# An antibody Fv against the iron uptake protein FeoA

The starting design is an antibody Fv modelled against a helix and the neighbouring loops and strands of FeoA, a ferrous iron uptake protein from Eubacteriales.

Starting design: VH: QVQLVQSGAEVKKPGASVKVSCKASGYNVLDYFMHWVRQAPGQGLEWVGWILFDEGDTFYAQKFRGRVTMTRDTSISTAYMELSRLRSDDTAVYYCARQNIIELRNDLDYWGRGTLVTVSS VL: QAVLTQPPSVSGAPGQRVTISCTGSSSNIGGGLYVHWYQQLPGTAPKLLIYGNNKRASGVPDRFSGSKSGTSASLAITGLQAEDEADYYCQSLDISTADAVFGGGTQLTVL

Target: MKTLKDVKPGQSAVVDKVLVTGTAKGRLMAMGVLKGATIGVVKVAPLGDPIEVQIKGYNLSFRKSEAEQIMVL

The predicted pose of the binder on its target:
């Protein structure tokens, strides 16, 4: 299964599913991480963490552990 | 035309529960979050949480976790907010308001007229 | 306590310009999250006025404008009219909680 962690800088992916449940899932959804959303990876820090992404008009930083919870097509 | 029609005013005693409804029309409810926001008399707006019609996902403000439950019935385009163990400081107008899922601006672009919930002994 | 700070009240005479500030933190406005503004006329529900920092909602006159800088946002109203007398709320997303967060509200009085 491909996750957001596997997407390289300069590439985008479409969200398939969020793997966490409850409050953690709600947090990601509130931030725009929803099935069908396009997330662009802007840059990845040297150790693979954090990952800066762009979601429709603003940038977020994800921990590697968060990106692993976001399945992509 | 978009409409959000809320249920009528409620009077409750402390310790009871209340369930407020918000019936949507004029748009595809699957494209929107439904938020609940309350306003105590003379006070500002306080966010309670949201529900997503599609899969029923919810997210609640920390203050309300354990006392609020949001549900929906997609077949009649209706969202519900239930608040339990009511206290006098839960007296407020409760609004539903929608947020477009695809538009990541997080603005609440259409609001219901509000439901007054009064909690008194 | 409101997460975003607004002045409790502002006033102006007809025809004047007023501004309403909205101050947040690095976890919301300062983190690049959008600011939205709502107008609440007495006895009515809030109505979306400005979205995405500076875009007017449908039907909103161009004498309303919004801006954002650093951890703060501002709503400006020029050519003030009696009908502008209302409460105004800013709103953003707080990344630390993932909550929608509002300002405490500003009562605008038109003298």
């Amino acid at each position: 299964m491909k996750t957001l962690k596997d997407v390289k800088p300069g590439q985008s992916a479409v969200v398939d599913k969020v793997l966490v449940t409850g409050t953690a899932k709600g947090r990601l959804m509130a931030m725009g991480v929803l099935k069908g959303a396009t997330i662009g990876v802007v840059k990845v820090a040297p150790l693979g963490d954090p990952i800066e992404v762009q979601i429709k008009g603003y940038n977020l930083s994800f921990r590697k552990s968060e990106a692993e919870q976001i399945m992509v097509l | 035309q978009v409409q959000l029609v809320q249920s009528g005013a409620e009077v409750k005693k402390p310790g009871a529960s209340v369930k407020v409804s918000c019936k949507a029309s004029g748009y595809n409810v699957l494209d929107y979050f439904m938020h609940w926001v309350r306003q105590a008399p003379g006070q500002g707006l306080e966010w309670v949480g949201w529900i997503l019609f599609d899969e029923g996902d919810t997210f609640y403000a920390q203050k309300f976790r354990g006392r609020v439950t949001m549900t929906r019935d997609t077949s009649i385009s209706t969202a519900y907010m239930e608040l339990s163990r009511l206290r006098s400081d839960d007296t407020a107008v409760y609004y539903c308001a929608r947020q477009n899922i695809i538009e990541l601006r997080n603005d609440l672009d259409y609001w219901g007229r509000g439901t007054l919930v009064t909690v008194s002994s | 306590q409101a997460v975003l700070t607004q002045p409790p009240s502002v006033s102006g005479a007809p025809g004047q310009r007023v501004t309403i500030s909205c101050t947040g933190s690095s976890s919301n406005i300062g983190g690049g999250l959008y600011v939205h503004w709502y107008q609440q006329l007495p006895g009515t529900a809030p109505k979306l006025l400005i979205y995405g920092n500076n875009k007017r909602a449908s039907g909103v006159p161009d004498r309303f404008s919004g801006s954002k800088s650093g951890t703060s946002a501002s709503l400006a109203i020029t050519g003030l009219q009696a009908e502008d007398e209302a409460d105004y709320y800013c709103q953003s997303l707080d990344i630390s909680t993932a909550d929608a967060v509002f300002g405490g509200g500003t009562q605008l009085t038109v003298l």

All structures and outcomes here come from computation, not experiment. The prefixes H: and L: mark the antibody's heavy and light chains, each numbered sequentially; residues without a prefix belong to the target.

CDR-H2 covers the helix, with H:Trp50 on Gly26, Met29 and Ala30, H:Leu52 on Met29, and H:Phe59 on Thr23, Gly26 and Arg27. H:Glu55 and H:Asp57 form salt bridges with Lys25. H:Phe33 and H:Ile101 meet Leu34, while H:Leu104 lies against Gly32 and Lys56. The light chain sets L:Leu33 on Tyr58, L:Leu93 on Met31, L:Ile95 on Leu60 and L:Ala98 on Arg27.

Each design is compared with its parent, the best design up to that point.

## The light chain near Arg27 and Met31

Given L:I95K in CDR-L3, the design is expected to surpass its parent in binding FeoA. Isoleucine rests only on Leu60, whereas lysine also lies against Met31 and hydrogen bonds through its backbone to Arg27. Its long, flexible side chain may span this surface better. L:Ala98 also gains Met31, although H:Ile101 loses Leu34. The change is carried forward.

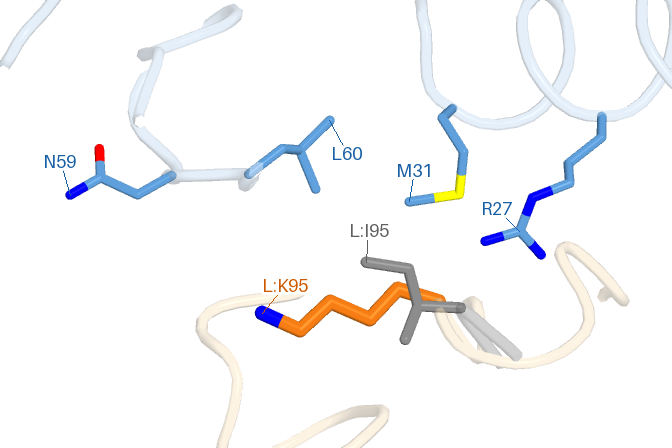
L:I95K beside Arg27, Met31, Asn59 and Leu60, with the old side chain gray, the new one orange and target residues blue. The close-ups each come from a single predicted structure, whose polar contacts are dashed; the text follows the consensus of the predictions, so the two can differ.

Of the parent and its L:T97Q variant, the better predicted binder is the parent. This CDR-L3 threonine only grazes Arg27, and glutamine makes no lasting contact. So small a difference does little to explain the result.

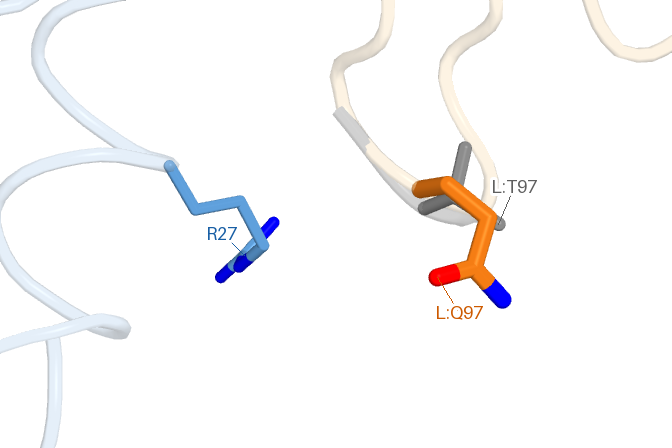
L:T97Q beside Arg27.

The design combining L:L93Y and L:A98D is predicted to engage FeoA far less strongly than the parent. Both original residues rest on Met31, and the alanine also meets Arg27. The variant cannot be placed reliably, so its contacts are unknown. Larger, more polar groups may fit poorly around the methionine, but neither change can be singled out.

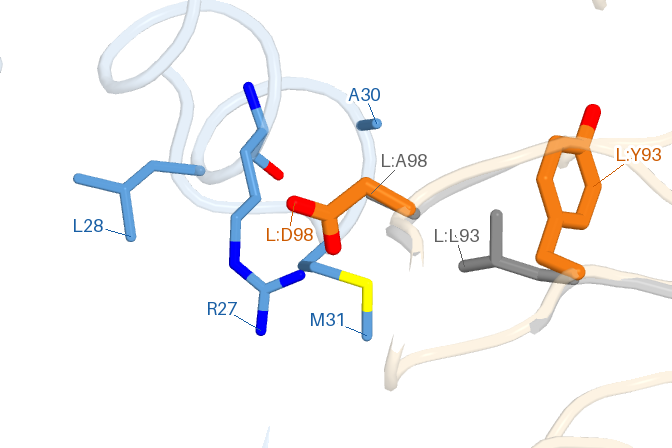
L:L93Y and L:A98D, overlaid on the parent's pose, near Arg27, Leu28, Ala30 and Met31.

Together, L:G31A and L:K95I weaken predicted binding. The CDR-L1 alanine brushes Gly57 and Tyr58, where glycine has no stable contact. The restored isoleucine sits on Met31 and Tyr58 but lacks the lysine's Leu60 contact and backbone hydrogen bond to Arg27. The result agrees with the earlier preference for lysine, though the alanine may contribute.

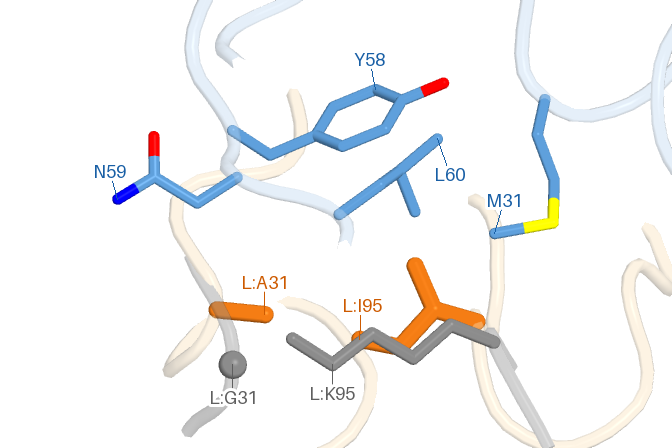
L:G31A and L:K95I near Met31, Tyr58, Asn59 and Leu60.

For L:T97V, the computed binding verdict is unfavorable. Valine, like glutamine, loses the light touch on Arg27. Since valine is close to threonine in shape, a hydroxyl near the backbone may matter here, perhaps for the conformation of the loop.

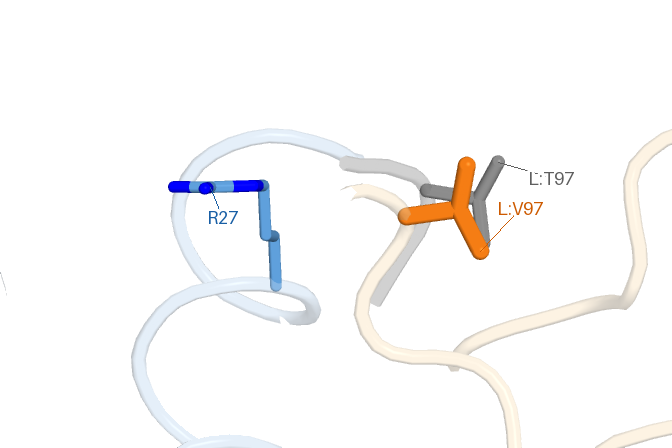
L:T97V beside Arg27.

## The heavy chain and CDR-L1 around the helix

With H:L52F in CDR-H2, the design is expected to bind better than the parent. The parent's leucine only skims Met29, while phenylalanine settles against it, plausibly because aromatic rings pair well with methionine's polarizable sulfur. H:Phe33 also gains Met29, while L:Ala98 loses Met31. This design becomes the parent.

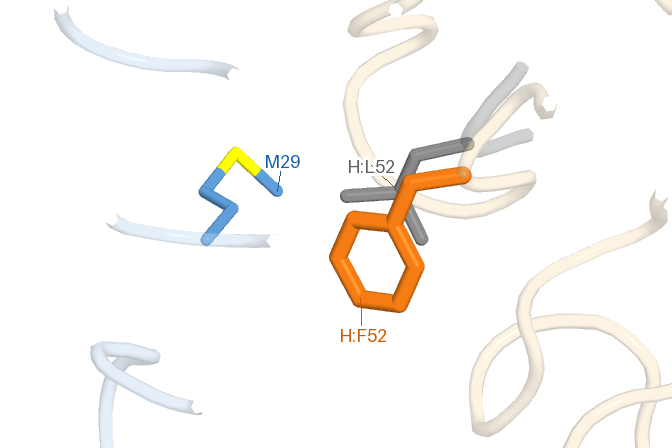
H:L52F beside Met29.

Between the parent and a design with H:F59M and L:T97I, the prediction favors the parent by a wide margin. H:Phe59 spans Thr23, Gly26 and Arg27, but methionine keeps only Gly26. Isoleucine loses the backbone hydrogen bond that L:Thr97 makes to Arg27 in this parent, and H:Trp50 parts from Ala30. Either change could loosen the hold on the helix.

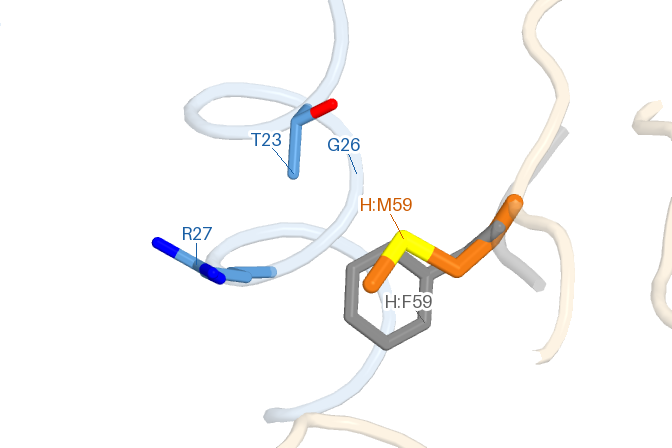
H:F59M against Thr23, Gly26 and Arg27.

The design carrying H:N106H and L:Y34D is predicted to engage FeoA more strongly than the parent. In CDR-H3, histidine lightly touches Ala30 and Tyr58, where asparagine has no lasting contact. In CDR-L1, aspartate gives up the tyrosine's hydrogen bond to the Lys56 backbone and its packing against Gly57 and Tyr58.

The benefit may be indirect: L:Lys95 gains a hydrogen bond to the Asn59 backbone and packing against Leu60, and L:Ala98 regains Met31. Both changes are kept, with their separate effects unresolved.

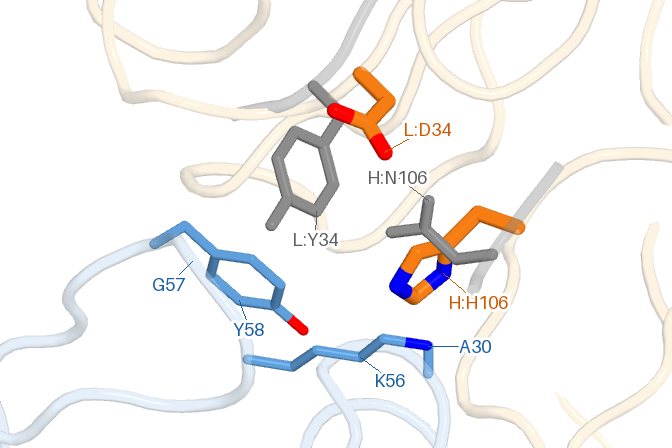
H:N106H and L:Y34D near Ala30, Lys56, Gly57 and Tyr58.

H:W50N greatly weakens predicted binding. The CDR-H2 tryptophan covers Gly26, Met29 and Ala30, and with asparagine no dependable binding geometry emerges. Glycine and alanine leave room on a helix for a broad ring, which a small polar amide probably cannot replace.

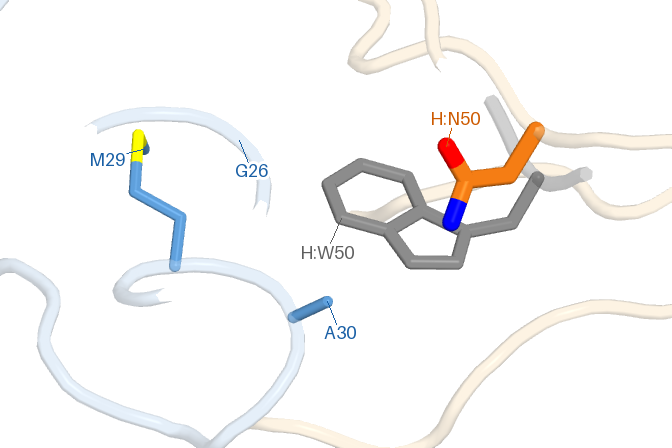
H:W50N beside Gly26, Met29 and Ala30.

For H:F33G with H:L104R, the computed verdict is strongly unfavorable. In the parent, the CDR-H1 phenylalanine lies on Met29 and the CDR-H3 leucine on Lys56; the variant's placement is uncertain. Removing the ring could leave a gap, and arginine could repel the lysine, but the pair does not distinguish these explanations.

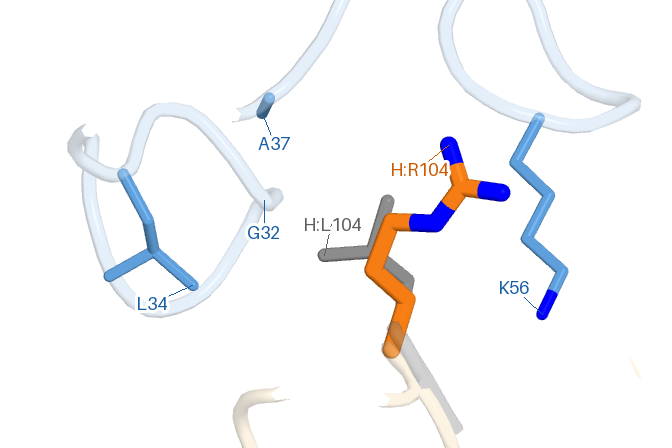
H:L104R, overlaid on the parent's pose, near Gly32, Leu34, Ala37 and Lys56.

Given H:F52S and L:G32D, the design is expected to roughly equal the parent, which is retained. Serine loses the ring's contact with Met29, while the CDR-L1 aspartate presses on Tyr58, where glycine only grazes Gly57 and Tyr58. A gain may offset a loss, but the ring is evidently dispensable in this combination.

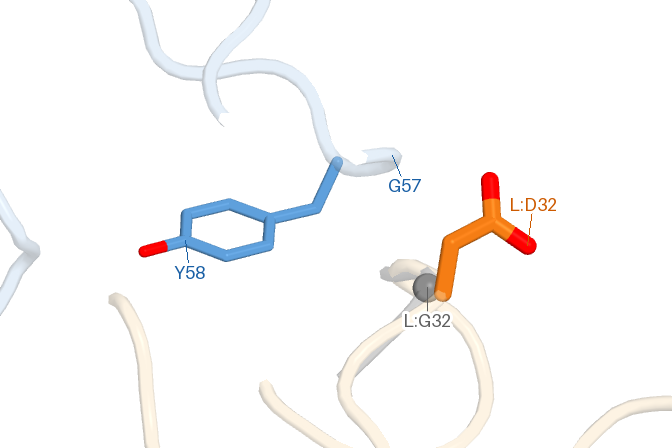
L:G32D beside Gly57 and Tyr58.

## Leu34 and the strand from Tyr58 to Leu60

Of the parent and a design with H:I101T and L:K95N, the parent is by far the better predicted binder. Threonine loses the CDR-H3 isoleucine's contact with Leu34, present in this parent. Asparagine keeps Met31 but reaches neither Leu60 nor the Asn59 backbone. Both replacements offer less hydrocarbon surface, and either may account for the drop.

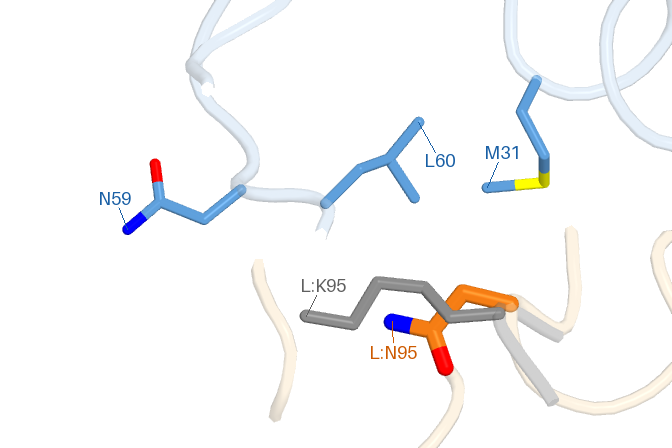
L:K95N near Met31, Asn59 and Leu60.

The design with H:F33V and L:G31V is predicted to engage FeoA less strongly than the parent. H:Val33 loses the phenylalanine's contact with Met29, while L:Val31, like the parent's glycine, only brushes Tyr58 and Asn59. L:Lys95 loses its hydrogen bond to Asn59. New packing of H:Leu104 on Gly32 and H:His106 on Tyr58 apparently does not compensate.

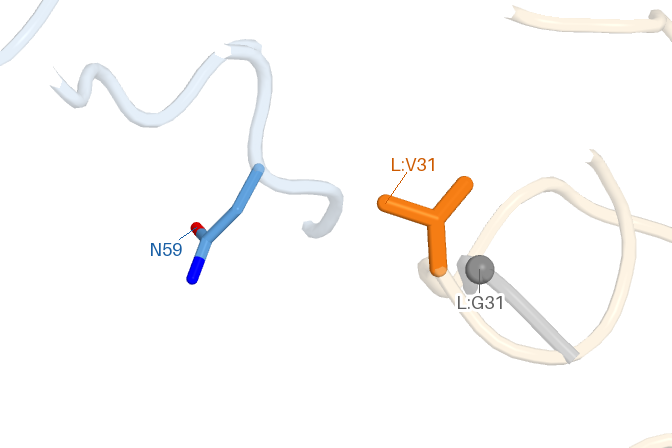
L:G31V beside Asn59.

H:I101V has essentially no effect on predicted binding, and the parent stays. Valine rests on Leu34 as isoleucine does, suggesting that a slightly smaller branched hydrophobic side chain is enough here.

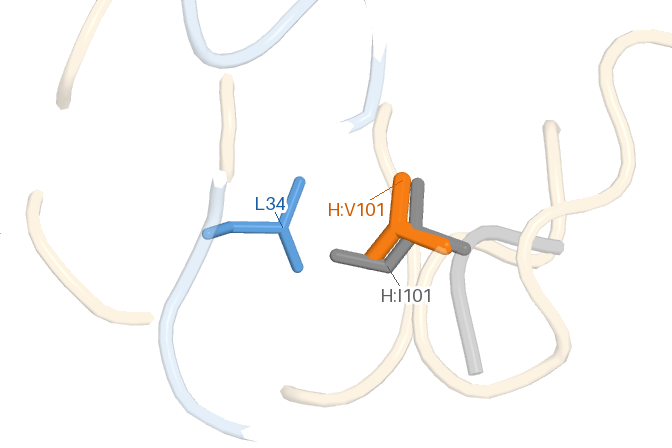
H:I101V beside Leu34.

For H:E55I with H:I101L, the modelled verdict is unfavorable. Isoleucine reduces the CDR-H2 salt bridge with Lys25 to a glancing contact, and H:Leu101 has no stable contact with Leu34. The lost charge pairing may be responsible, as may the shape of leucine, which branches farther from the backbone than isoleucine or valine.

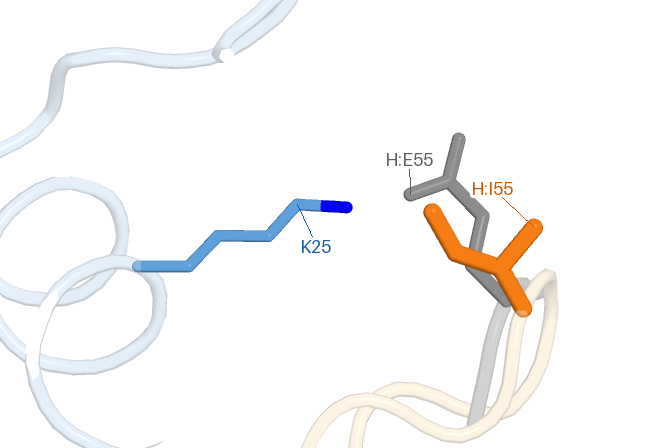
H:E55I beside Lys25.

## The end of the helix at Ala30 and Met31

Given H:H106R, the design is expected to fall short of the parent. Histidine merely grazes Ala30 and Tyr58, whereas arginine hydrogen bonds to the Ala30 and Met31 backbones and to Tyr58, against which it also packs. These richer contacts do not explain the outcome, though burying a charge may cost more than they return.

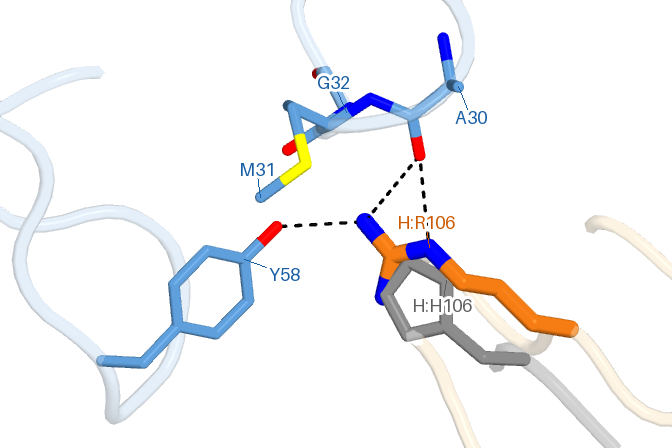
H:H106R near Ala30, Met31, Gly32 and Tyr58.

Between the parent and its L:A98V variant, the parent is predicted to bind far better. Valine keeps the CDR-L3 alanine's contacts with Arg27 and Met31 and adds Ala30, but L:Lys95 loses Met31. The extra bulk probably crowds a space suited to a methyl group.

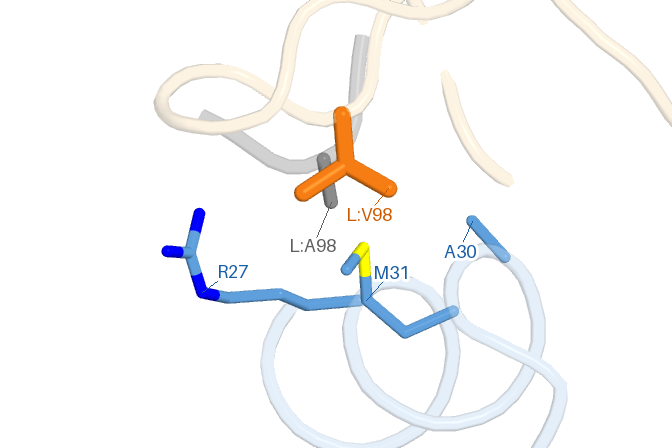
L:A98V against Arg27, Ala30 and Met31.

## The interface as a whole

The best design of the series carries L:I95K, H:L52F, H:N106H and L:Y34D. It is predicted to bind far better than the starting design, and its interface is modelled with confidence.

Final design: VH: QVQLVQSGAEVKKPGASVKVSCKASGYNVLDYFMHWVRQAPGQGLEWVGWIFFDEGDTFYAQKFRGRVTMTRDTSISTAYMELSRLRSDDTAVYYCARQNIIELRHDLDYWGRGTLVTVSS VL: QAVLTQPPSVSGAPGQRVTISCTGSSSNIGGGLDVHWYQQLPGTAPKLLIYGNNKRASGVPDRFSGSKSGTSASLAITGLQAEDEADYYCQSLDKSTADAVFGGGTQLTVL

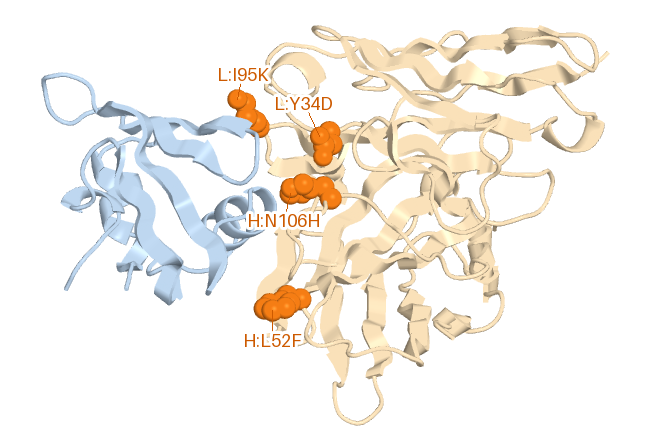
The final complex, with FeoA pale blue, the antibody pale orange and side chains that differ from the start as orange spheres.

The predictions favor aromatic cover for the target helix, most clearly tryptophan at H:50. Phenylalanines at H:33 and H:59 also appear useful, though that evidence comes from paired changes. At H:52, phenylalanine is preferred to leucine but is not indispensable. The favored design also keeps H:Glu55 and H:Asp57 beside Lys25 and H:Leu104 on Lys56, while either isoleucine or valine at H:101 suits Leu34.

In the light chain, the predictions favor lysine at L:95 reaching across Met31, Asn59 and Leu60, threonine at L:97, and a small alanine at L:98, with L:Leu93 on Met31 and L:Leu33 on Tyr58. H:His106 and L:Asp34 are favored as a pair. The models argue against shrinking H:Trp50, enlarging L:Ala98, replacing L:Thr97 with glutamine or valine, and placing arginine at H:106. On this surface, added contacts do not by themselves mean better predicted binding.